# Designing a minibinder against a polysaccharide deacetylase family protein

The target was a polysaccharide deacetylase family protein from Actinomycetota, or possibly one domain of it: MPSYQQQLASSQARARFPGRETAGNKGVVLTFDDGPDPDSTPAVLDALDQSSIAAVFFLVGEQLLRNQALGREIAMRGHEVALHGFEHFHHADEPSFRARDDLPKGLGALEVACGVRPTRYRPPYGVFGEGSWEACAKLELEPVYWSAWGLDWEDIHAERIAELVARDLEPGAIVLLHDSPRYAPRASAAPTAAAIPLIAEATREKGLDFTGLP

The starting binder was: MRSRRERLENIIEVMKEDVQEIIEEIKKLMKKGGEENPKEIKRLIKELEEKLRIIELLEKMLQ

Here is the predicted structure of the unmutated complex.
Amino acid sequence: MPSYQQQLASSQARARFPGRETAGNKGVVLTFDDGPDPDSTPAVLDALDQSSIAAVFFLVGEQLLRNQALGREIAMRGHEVALHGFEHFHHADEPSFRARDDLPKGLGALEVACGVRPTRYRPPYGVFGEGSWEACAKLELEPVYWSAWGLDWEDIHAERIAELVARDLEPGAIVLLHDSPRYAPRASAAPTAAAIPLIAEATREKGLDFTGLP
Amino acid sequence: MRSRRERLENIIEVMKEDVQEIIEEIKKLMKKGGEENPKEIKRLIKELEEKLRIIELLEKMLQ
């Protein structure tokens, strides 16, 4: 079985299906995949508020339909709501039509639940297939990757997550984190929530601050 | 950029195309003898129901 990290899109795959890897400005963008999760997303939201950070949440449509009020809370707190498909699966492992059909279903769920218009998409693991690439374009969604990460799909402490993020901080960094453990081999997202103030401190000590996606 | 109404209509249209494709696949499986593919037919029916439910909700948003 490939590890979680081995399932992430390679640089070659991202060259084939290009998308936004940086914000292209002087800010740092925190992004969170896999929510909303009633067991963990609230702690992430509280930590973002306490650190004065507005972030981007790539939401899974089926989880959003089960937790619609929490999805609206993300938007009401000033964060961007974006699409992470309807189901969380690796598009390279499935027929092209399944990945293609997943995007409009997920986008429909976001419109129903949140009443906002998502314009950005990140596929599970960052992996497009031909079908999901075509659907992404047809639905006028911007593909978004990352340029920094916290390795927070692993059972590691908040301090380690923050250290890993800090290694790759540059102006315009898009940081990959997760507000849910649901699709990862870790037991809890609490370390991610605890890492947020540490990431805020490290970022601001470098003379950078947080923005949304342009 | 498209208006919100135009974007909702586009989502609905794409999903309706998906629904038609699912219906055609079910027809093909029934023609081959549905007893050979009962799990796949059940899966496709469930997917159809989910898509139709979302389409209905989106259409209500258009008034």

All structures and binding effects here were computed, and none was measured.

1. The first candidate made R2Y and I54V in the starting binder, our initial reference. Binder R2, in the opening loop, had formed a salt bridge with target E140, and I54, on helix 2, had rested against target K105 and G108. Predicted affinity diminished versus the reference. No reliable bound structure emerged, so neither mutation could be singled out as the cause.

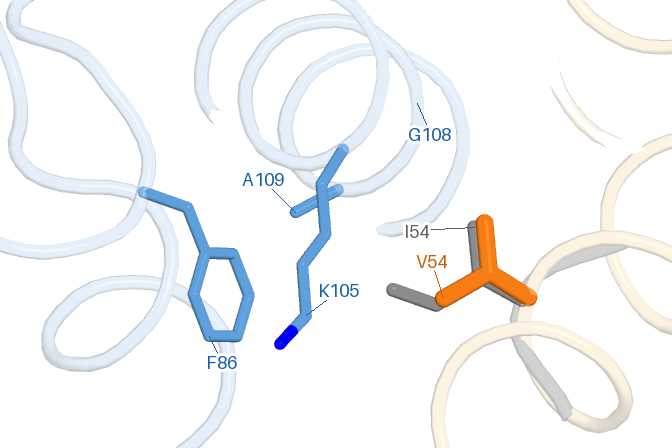
I54V is overlaid on the reference pose near target F86, K105, G108 and A109, with the old side chain gray, the new one orange and target residues blue. Dashes in these pictures mark polar contacts in a single prediction; the text goes by what most predictions agree on, which may be fewer bonds.

2. Next came P38E and E47I, both on helix 2. Binder P38 had no lasting target contact, while E47 had paired with target K105. Introducing these mutations lowered predicted affinity. The candidate could not be placed with confidence, leaving no contacts to explain the loss.

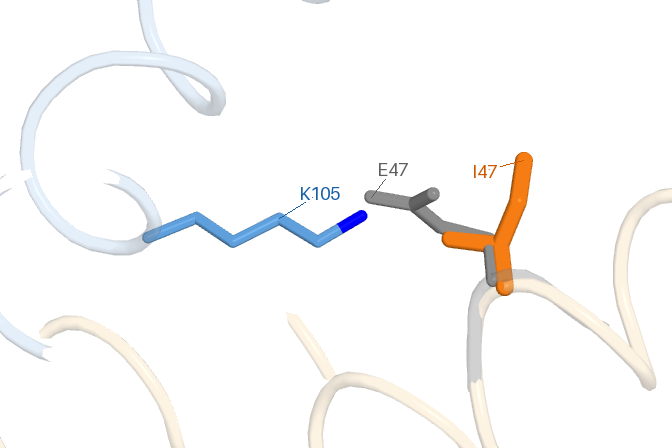
E47I is overlaid on the reference pose beside target K105.

3. R7Q and I11P altered helix 1. Binder R7 had leaned on target R117 and hydrogen-bonded to the backbone of P118, while I11 had packed against target L107 and E111. The predicted outcome was a loss of affinity. The binding geometry was uncertain. Proline lacks a backbone amide hydrogen and may have disrupted the helix, although R7Q could also have contributed.

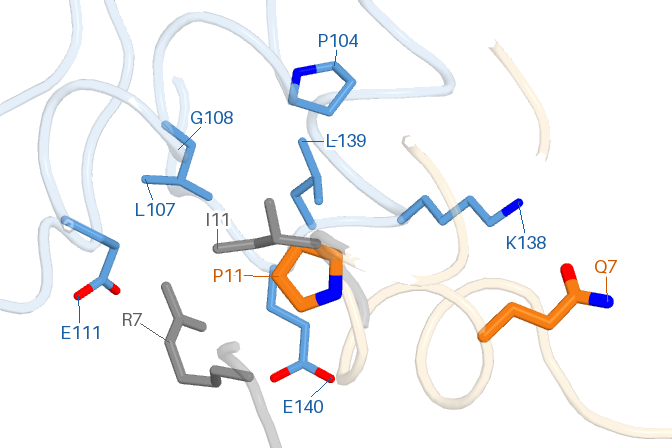
I11P and R7Q are overlaid on the reference pose near target P104, L107, E111 and L139.

4. This candidate combined R2Y with K51S. Binder R2 had paired with target E140, and K51, on helix 2, had hydrogen-bonded to the backbone of target D101. The binder bearing both was predicted to stick far better than the reference, and replaced it. Y2 only grazed target E140, as S51 did target K105. Elsewhere, binder L44 and I54 gained packing against target F97 and L65, respectively, and binder E47 switched its salt bridge from target K105 to R98. Binder R4 lost its bridge to target E111. Helix 2 may have settled more favorably, but neither mutation was tested alone.

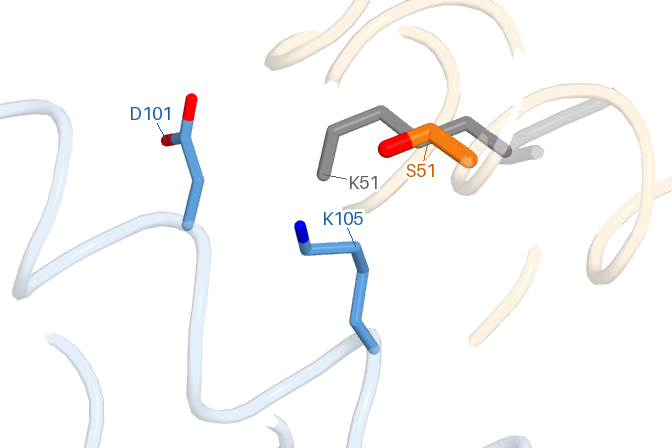
K51S is shown with target D101 and K105.

5. L8F and I54N changed one residue on each helix. Binder L8 had touched target E111, and I54 had nestled among target L65, F86, K105 and G108. With these mutations, modelled affinity fell steeply. No dependable pose was found. Burying a polar asparagine may have been costly, or the larger phenylalanine may not have fitted.

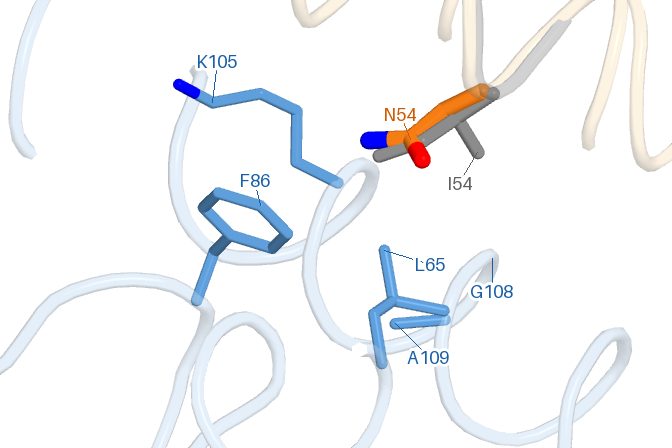
I54N is overlaid on the reference pose among target L65, F86, K105, G108 and A109.

6. R4F and I11M both lay on helix 1. Binder R4 had brushed target E111 and G115, while I11 had sat against target L107 and E111. Computed affinity was greatly diminished versus the reference. The bound arrangement remained unresolved. Losing a positive charge near an acidic residue and replacing a compact, branched side chain with a flexible one were both possible causes.

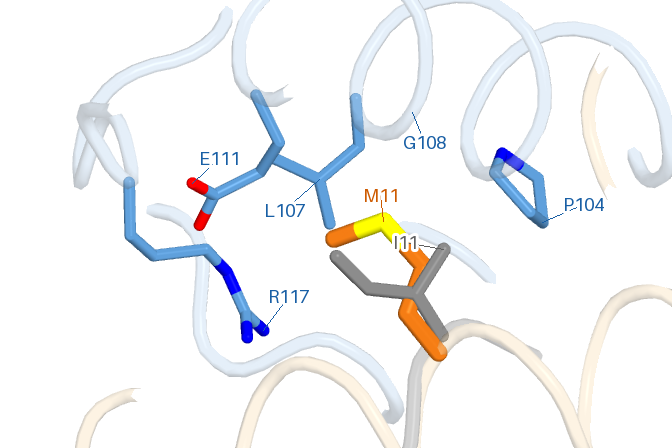
I11M is overlaid on the reference pose near target P104, L107, E111 and R117.

7. R7L came alone, replacing a helix 1 arginine that had lain against target R117. Introducing it sharply lowered predicted affinity. L7 scarcely reached R117, and a restored salt bridge between binder R4 and target E111 did not compensate. Arginines can stack their flat ends despite sharing a charge, so the original packing may have been worth more than any repulsion cost.

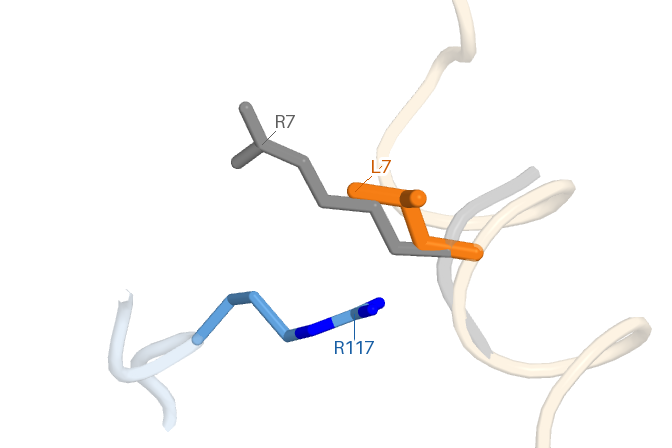
R7L is shown beside target R117.

8. M15G and D18E changed the middle of helix 1. Binder M15 had covered target P104 and K105, while D18 had paired with target R100 and pressed against the similarly charged D101. The predicted outcome was a large loss of affinity. G15 hardly met P104, whereas E18 kept the salt bridge and touched both R100 and D101. Glycine probably left a gap and loosened the helix, though its effect was not isolated.

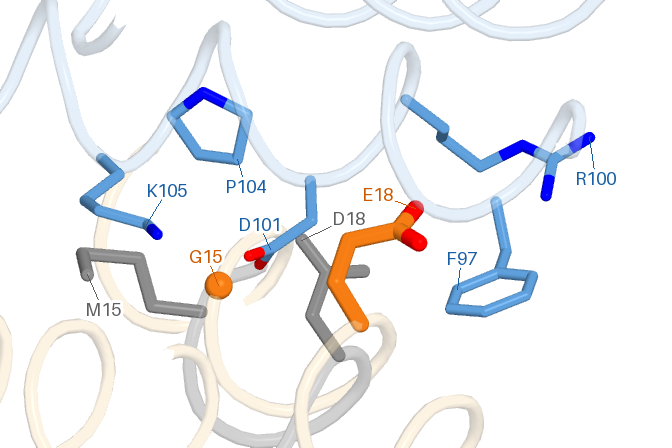
D18E and M15G are shown with target F97, R100, D101, P104 and K105.

9. R4G and N10D followed, also on helix 1. Binder R4 had made only glancing contact with target E111 and G115, and N10 had no steady partner. With this pair, expected affinity dropped a long way. There was no trustworthy pose to interpret. Glycine and aspartate both tend to weaken helices, and both mutations made the binder more negative, so either effect might have mattered.

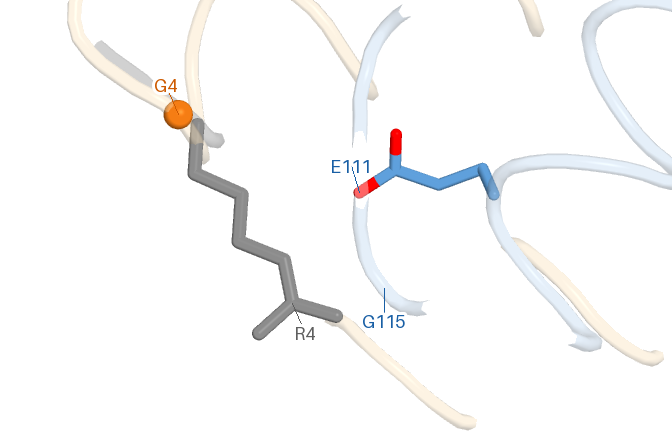
R4G is shown near target E111 and G115.

10. I22M replaced a helix 1 residue that had just skimmed target D101. The binder bearing it was predicted to stick about as well as the reference, which stayed in place. M22 packed more fully against D101, but a nonpolar side chain presumably had little to gain from touching a charged one.

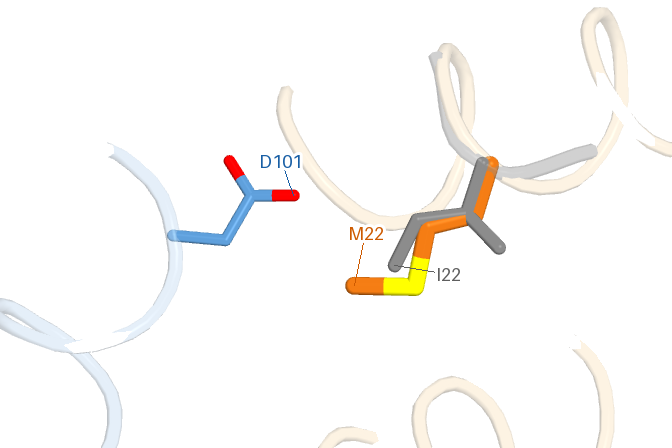
I22M is shown beside target D101.

11. D18A removed the helix 1 carboxylate that had formed a salt bridge with target R100 while lying close to target D101. Predicted affinity improved, and this candidate became the reference. A18 still touched D101. Binder V14 gained contact with target L139, and binder E21 and I22 reached target F97. Relief from charge repulsion, perhaps helped by alanine's preference for helices, apparently outweighed the lost salt bridge.

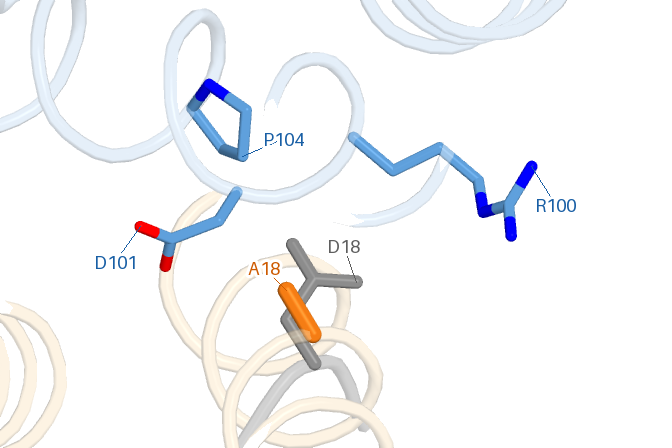
D18A is shown with target R100, D101 and P104.

12. The next candidate carried M15L and E47M. Binder M15 had rested on target P104 and K105. Binder E47 had a salt bridge to target R98 and a backbone hydrogen bond with K105, but sat near the target's acidic E87 and D101. Introducing the pair raised modelled affinity, and both were carried forward. L15 kept the same partners, while M47 lay against R98 and D101. Nearby contacts shifted, with binder I11 gaining target P104 and binder I54 trading target L65 for A109. Removing another acid from acidic surroundings plausibly helped, although leucine may have shared the credit.

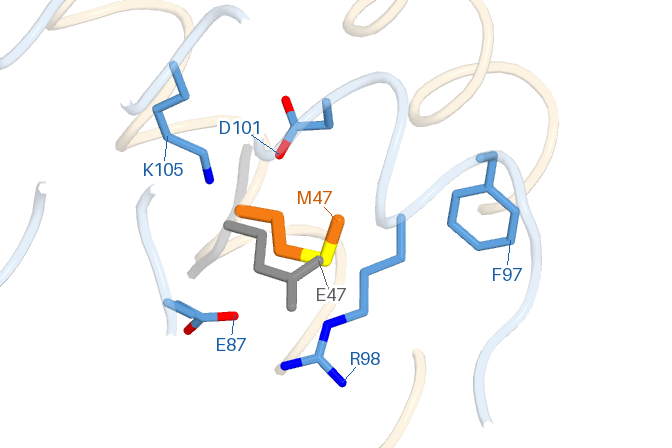
E47M is shown among target E87, F97, R98, D101 and K105.

13. Y2H and V14T were tried together. Binder Y2 had leaned on target E140, and V14, on helix 1, had contacted target P104 and L139. The predicted outcome was essentially no change in affinity, and the reference stood. H2 hydrogen-bonded to E140, while T14 kept valine's partners and added target K138. Threonine's similar branched shape probably preserved the fit.

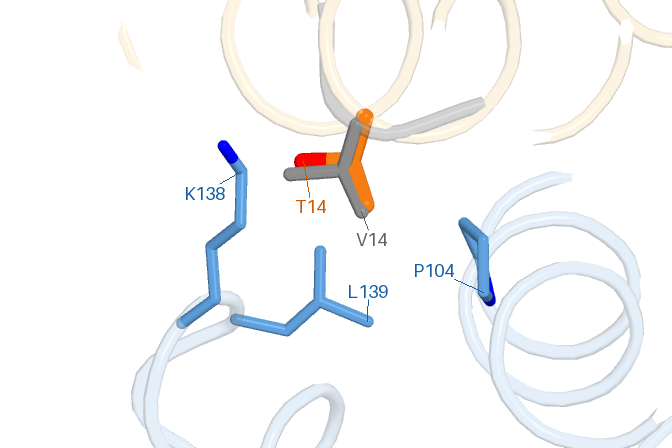
V14T is shown with target P104, K138 and L139.

14. R43K and M61L altered helix 2. Binder R43 had sat near the likewise positive target R98, and M61 had touched target E111 and V112. With these mutations, computed affinity was roughly preserved, and neither was adopted. K43 remained near R98, and L61 touched only V112. Both kept their chemical character, which may explain the tolerance.

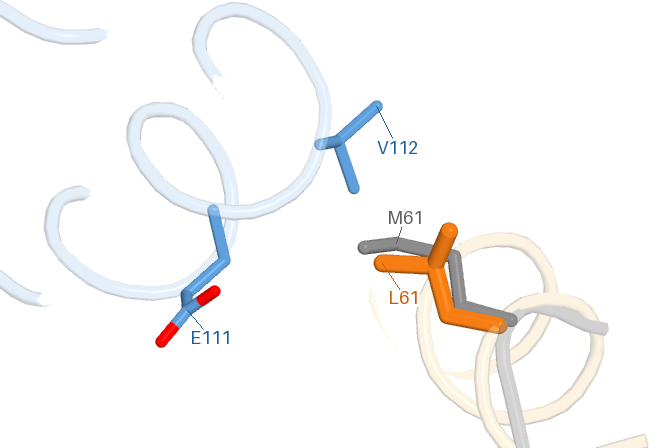
M61L is shown beside target E111 and V112.

15. R43K was then paired with S3T. Binder S3, in the opening loop, had no persistent target contact, and R43 had neighbored target R98. Predicted affinity stayed near that of the reference, which was retained. Neither T3 nor K43 held a steady contact, suggesting that these positions contributed little.

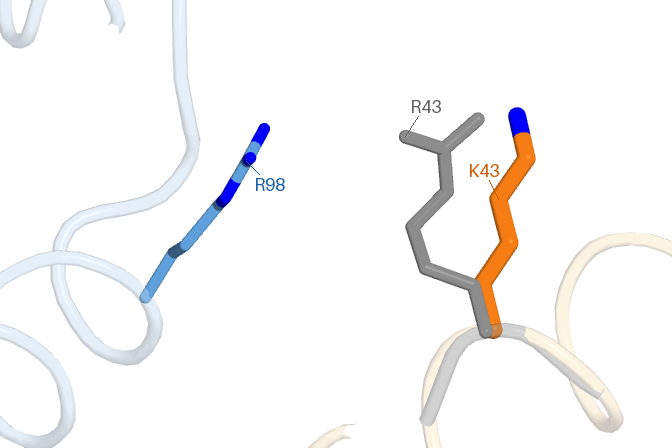
R43K is shown with target R98.

16. S3T next accompanied I54V. Binder S3 had no regular partner, while I54 had packed against target G108 and A109. Introducing both kept expected affinity about level, leaving the reference unchanged. T3 remained free, and V54 met target K105 and G108, while binder R7 gained a salt bridge to target E111. A smaller hydrophobic residue seemed adequate at position 54, at least in this background.

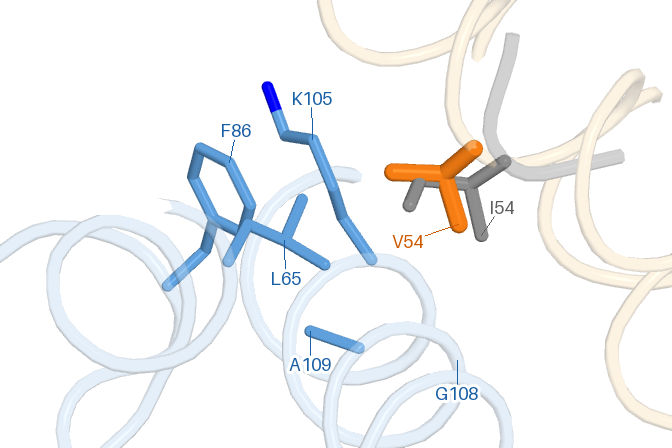
I54V is shown among target L65, F86, K105, G108 and A109.

17. This candidate joined M1R to I22M. Binder M1 had not engaged the target consistently, and I22 had rested on target D101. The predicted outcome was no appreciable change in affinity, so neither was kept. R1 found no stable partner. M22 reached target F97 as well as D101, while binder M47 lost D101, so the changes may have offset one another.

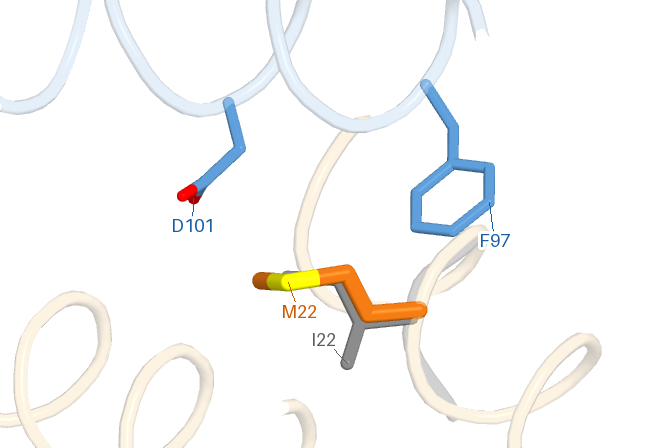
I22M is shown with target F97 and D101.

18. L58R placed a charge on helix 2 where leucine had lain against target G108 and V112. The binder bearing it was predicted to stick far worse than the reference. R58 formed a salt bridge with target E111, but binder L8 lost its contact with that residue, and binder I11 left target P104 and L107 for L139. The long, charged side chain probably displaced packing that was worth more than the new bridge.

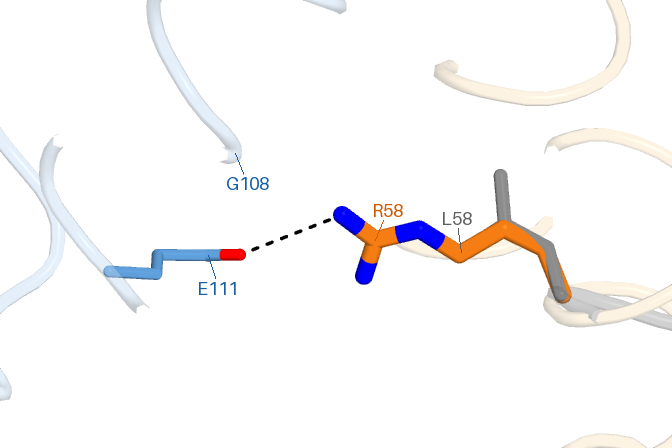
L58R is shown near target G108 and E111, with the reference binder overlaid on the new pose.

The best design was candidate 12, which carried R2Y, M15L, D18A, E47M and K51S and was predicted to bind far better than the starting binder: MYSRRERLENIIEVLKEAVQEIIEEIKKLMKKGGEENPKEIKRLIKMLEESLRIIELLEKMLQ

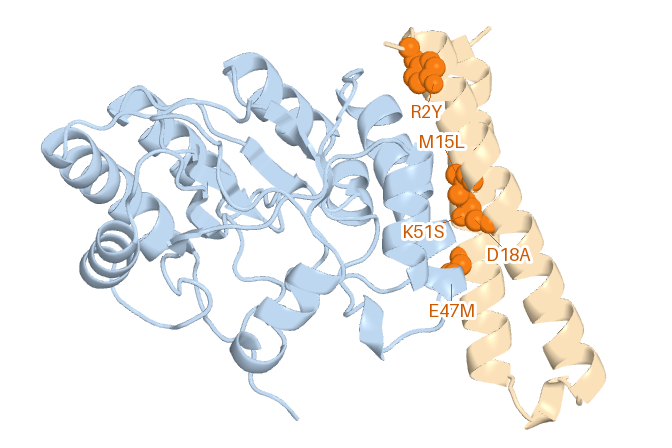
The whole final complex is shown with the target pale blue, the binder pale orange and the side chains that differ from the start as orange spheres.

The predictions favored a binder whose two helices laid nonpolar side chains along the target helix spanning P104 to V112. On helix 1, I11, V14 and L15 together covered target P104, K105, L107 and L139, while L8 met target E111. On helix 2, I54, L57, L58 and M61 covered the stretch around target G108, A109 and V112. Side chains of similar shape or character were tolerated at binder positions 14, 54 and 61.

Near target D101, the favored designs used uncharged residues: a small alanine at binder position 18, methionine at 47 and serine at 51, although only the alanine was tested alone. Around the edges, the predictions favored keeping binder R7 against target R117. The final model also paired binder R4, E17, E21 and E50 with target E111, K138, R100 and K105, respectively, though the worth of each bridge was not isolated.

The clearest things to avoid were arginine at binder position 58, leucine at 7 and aspartate at 18. Paired mutations also argued, less directly, against glycine or proline in helix 1 and asparagine at 54. Overall, the predictions favored intact helices, snug nonpolar packing and fewer acids near target D101, even at the price of a salt bridge.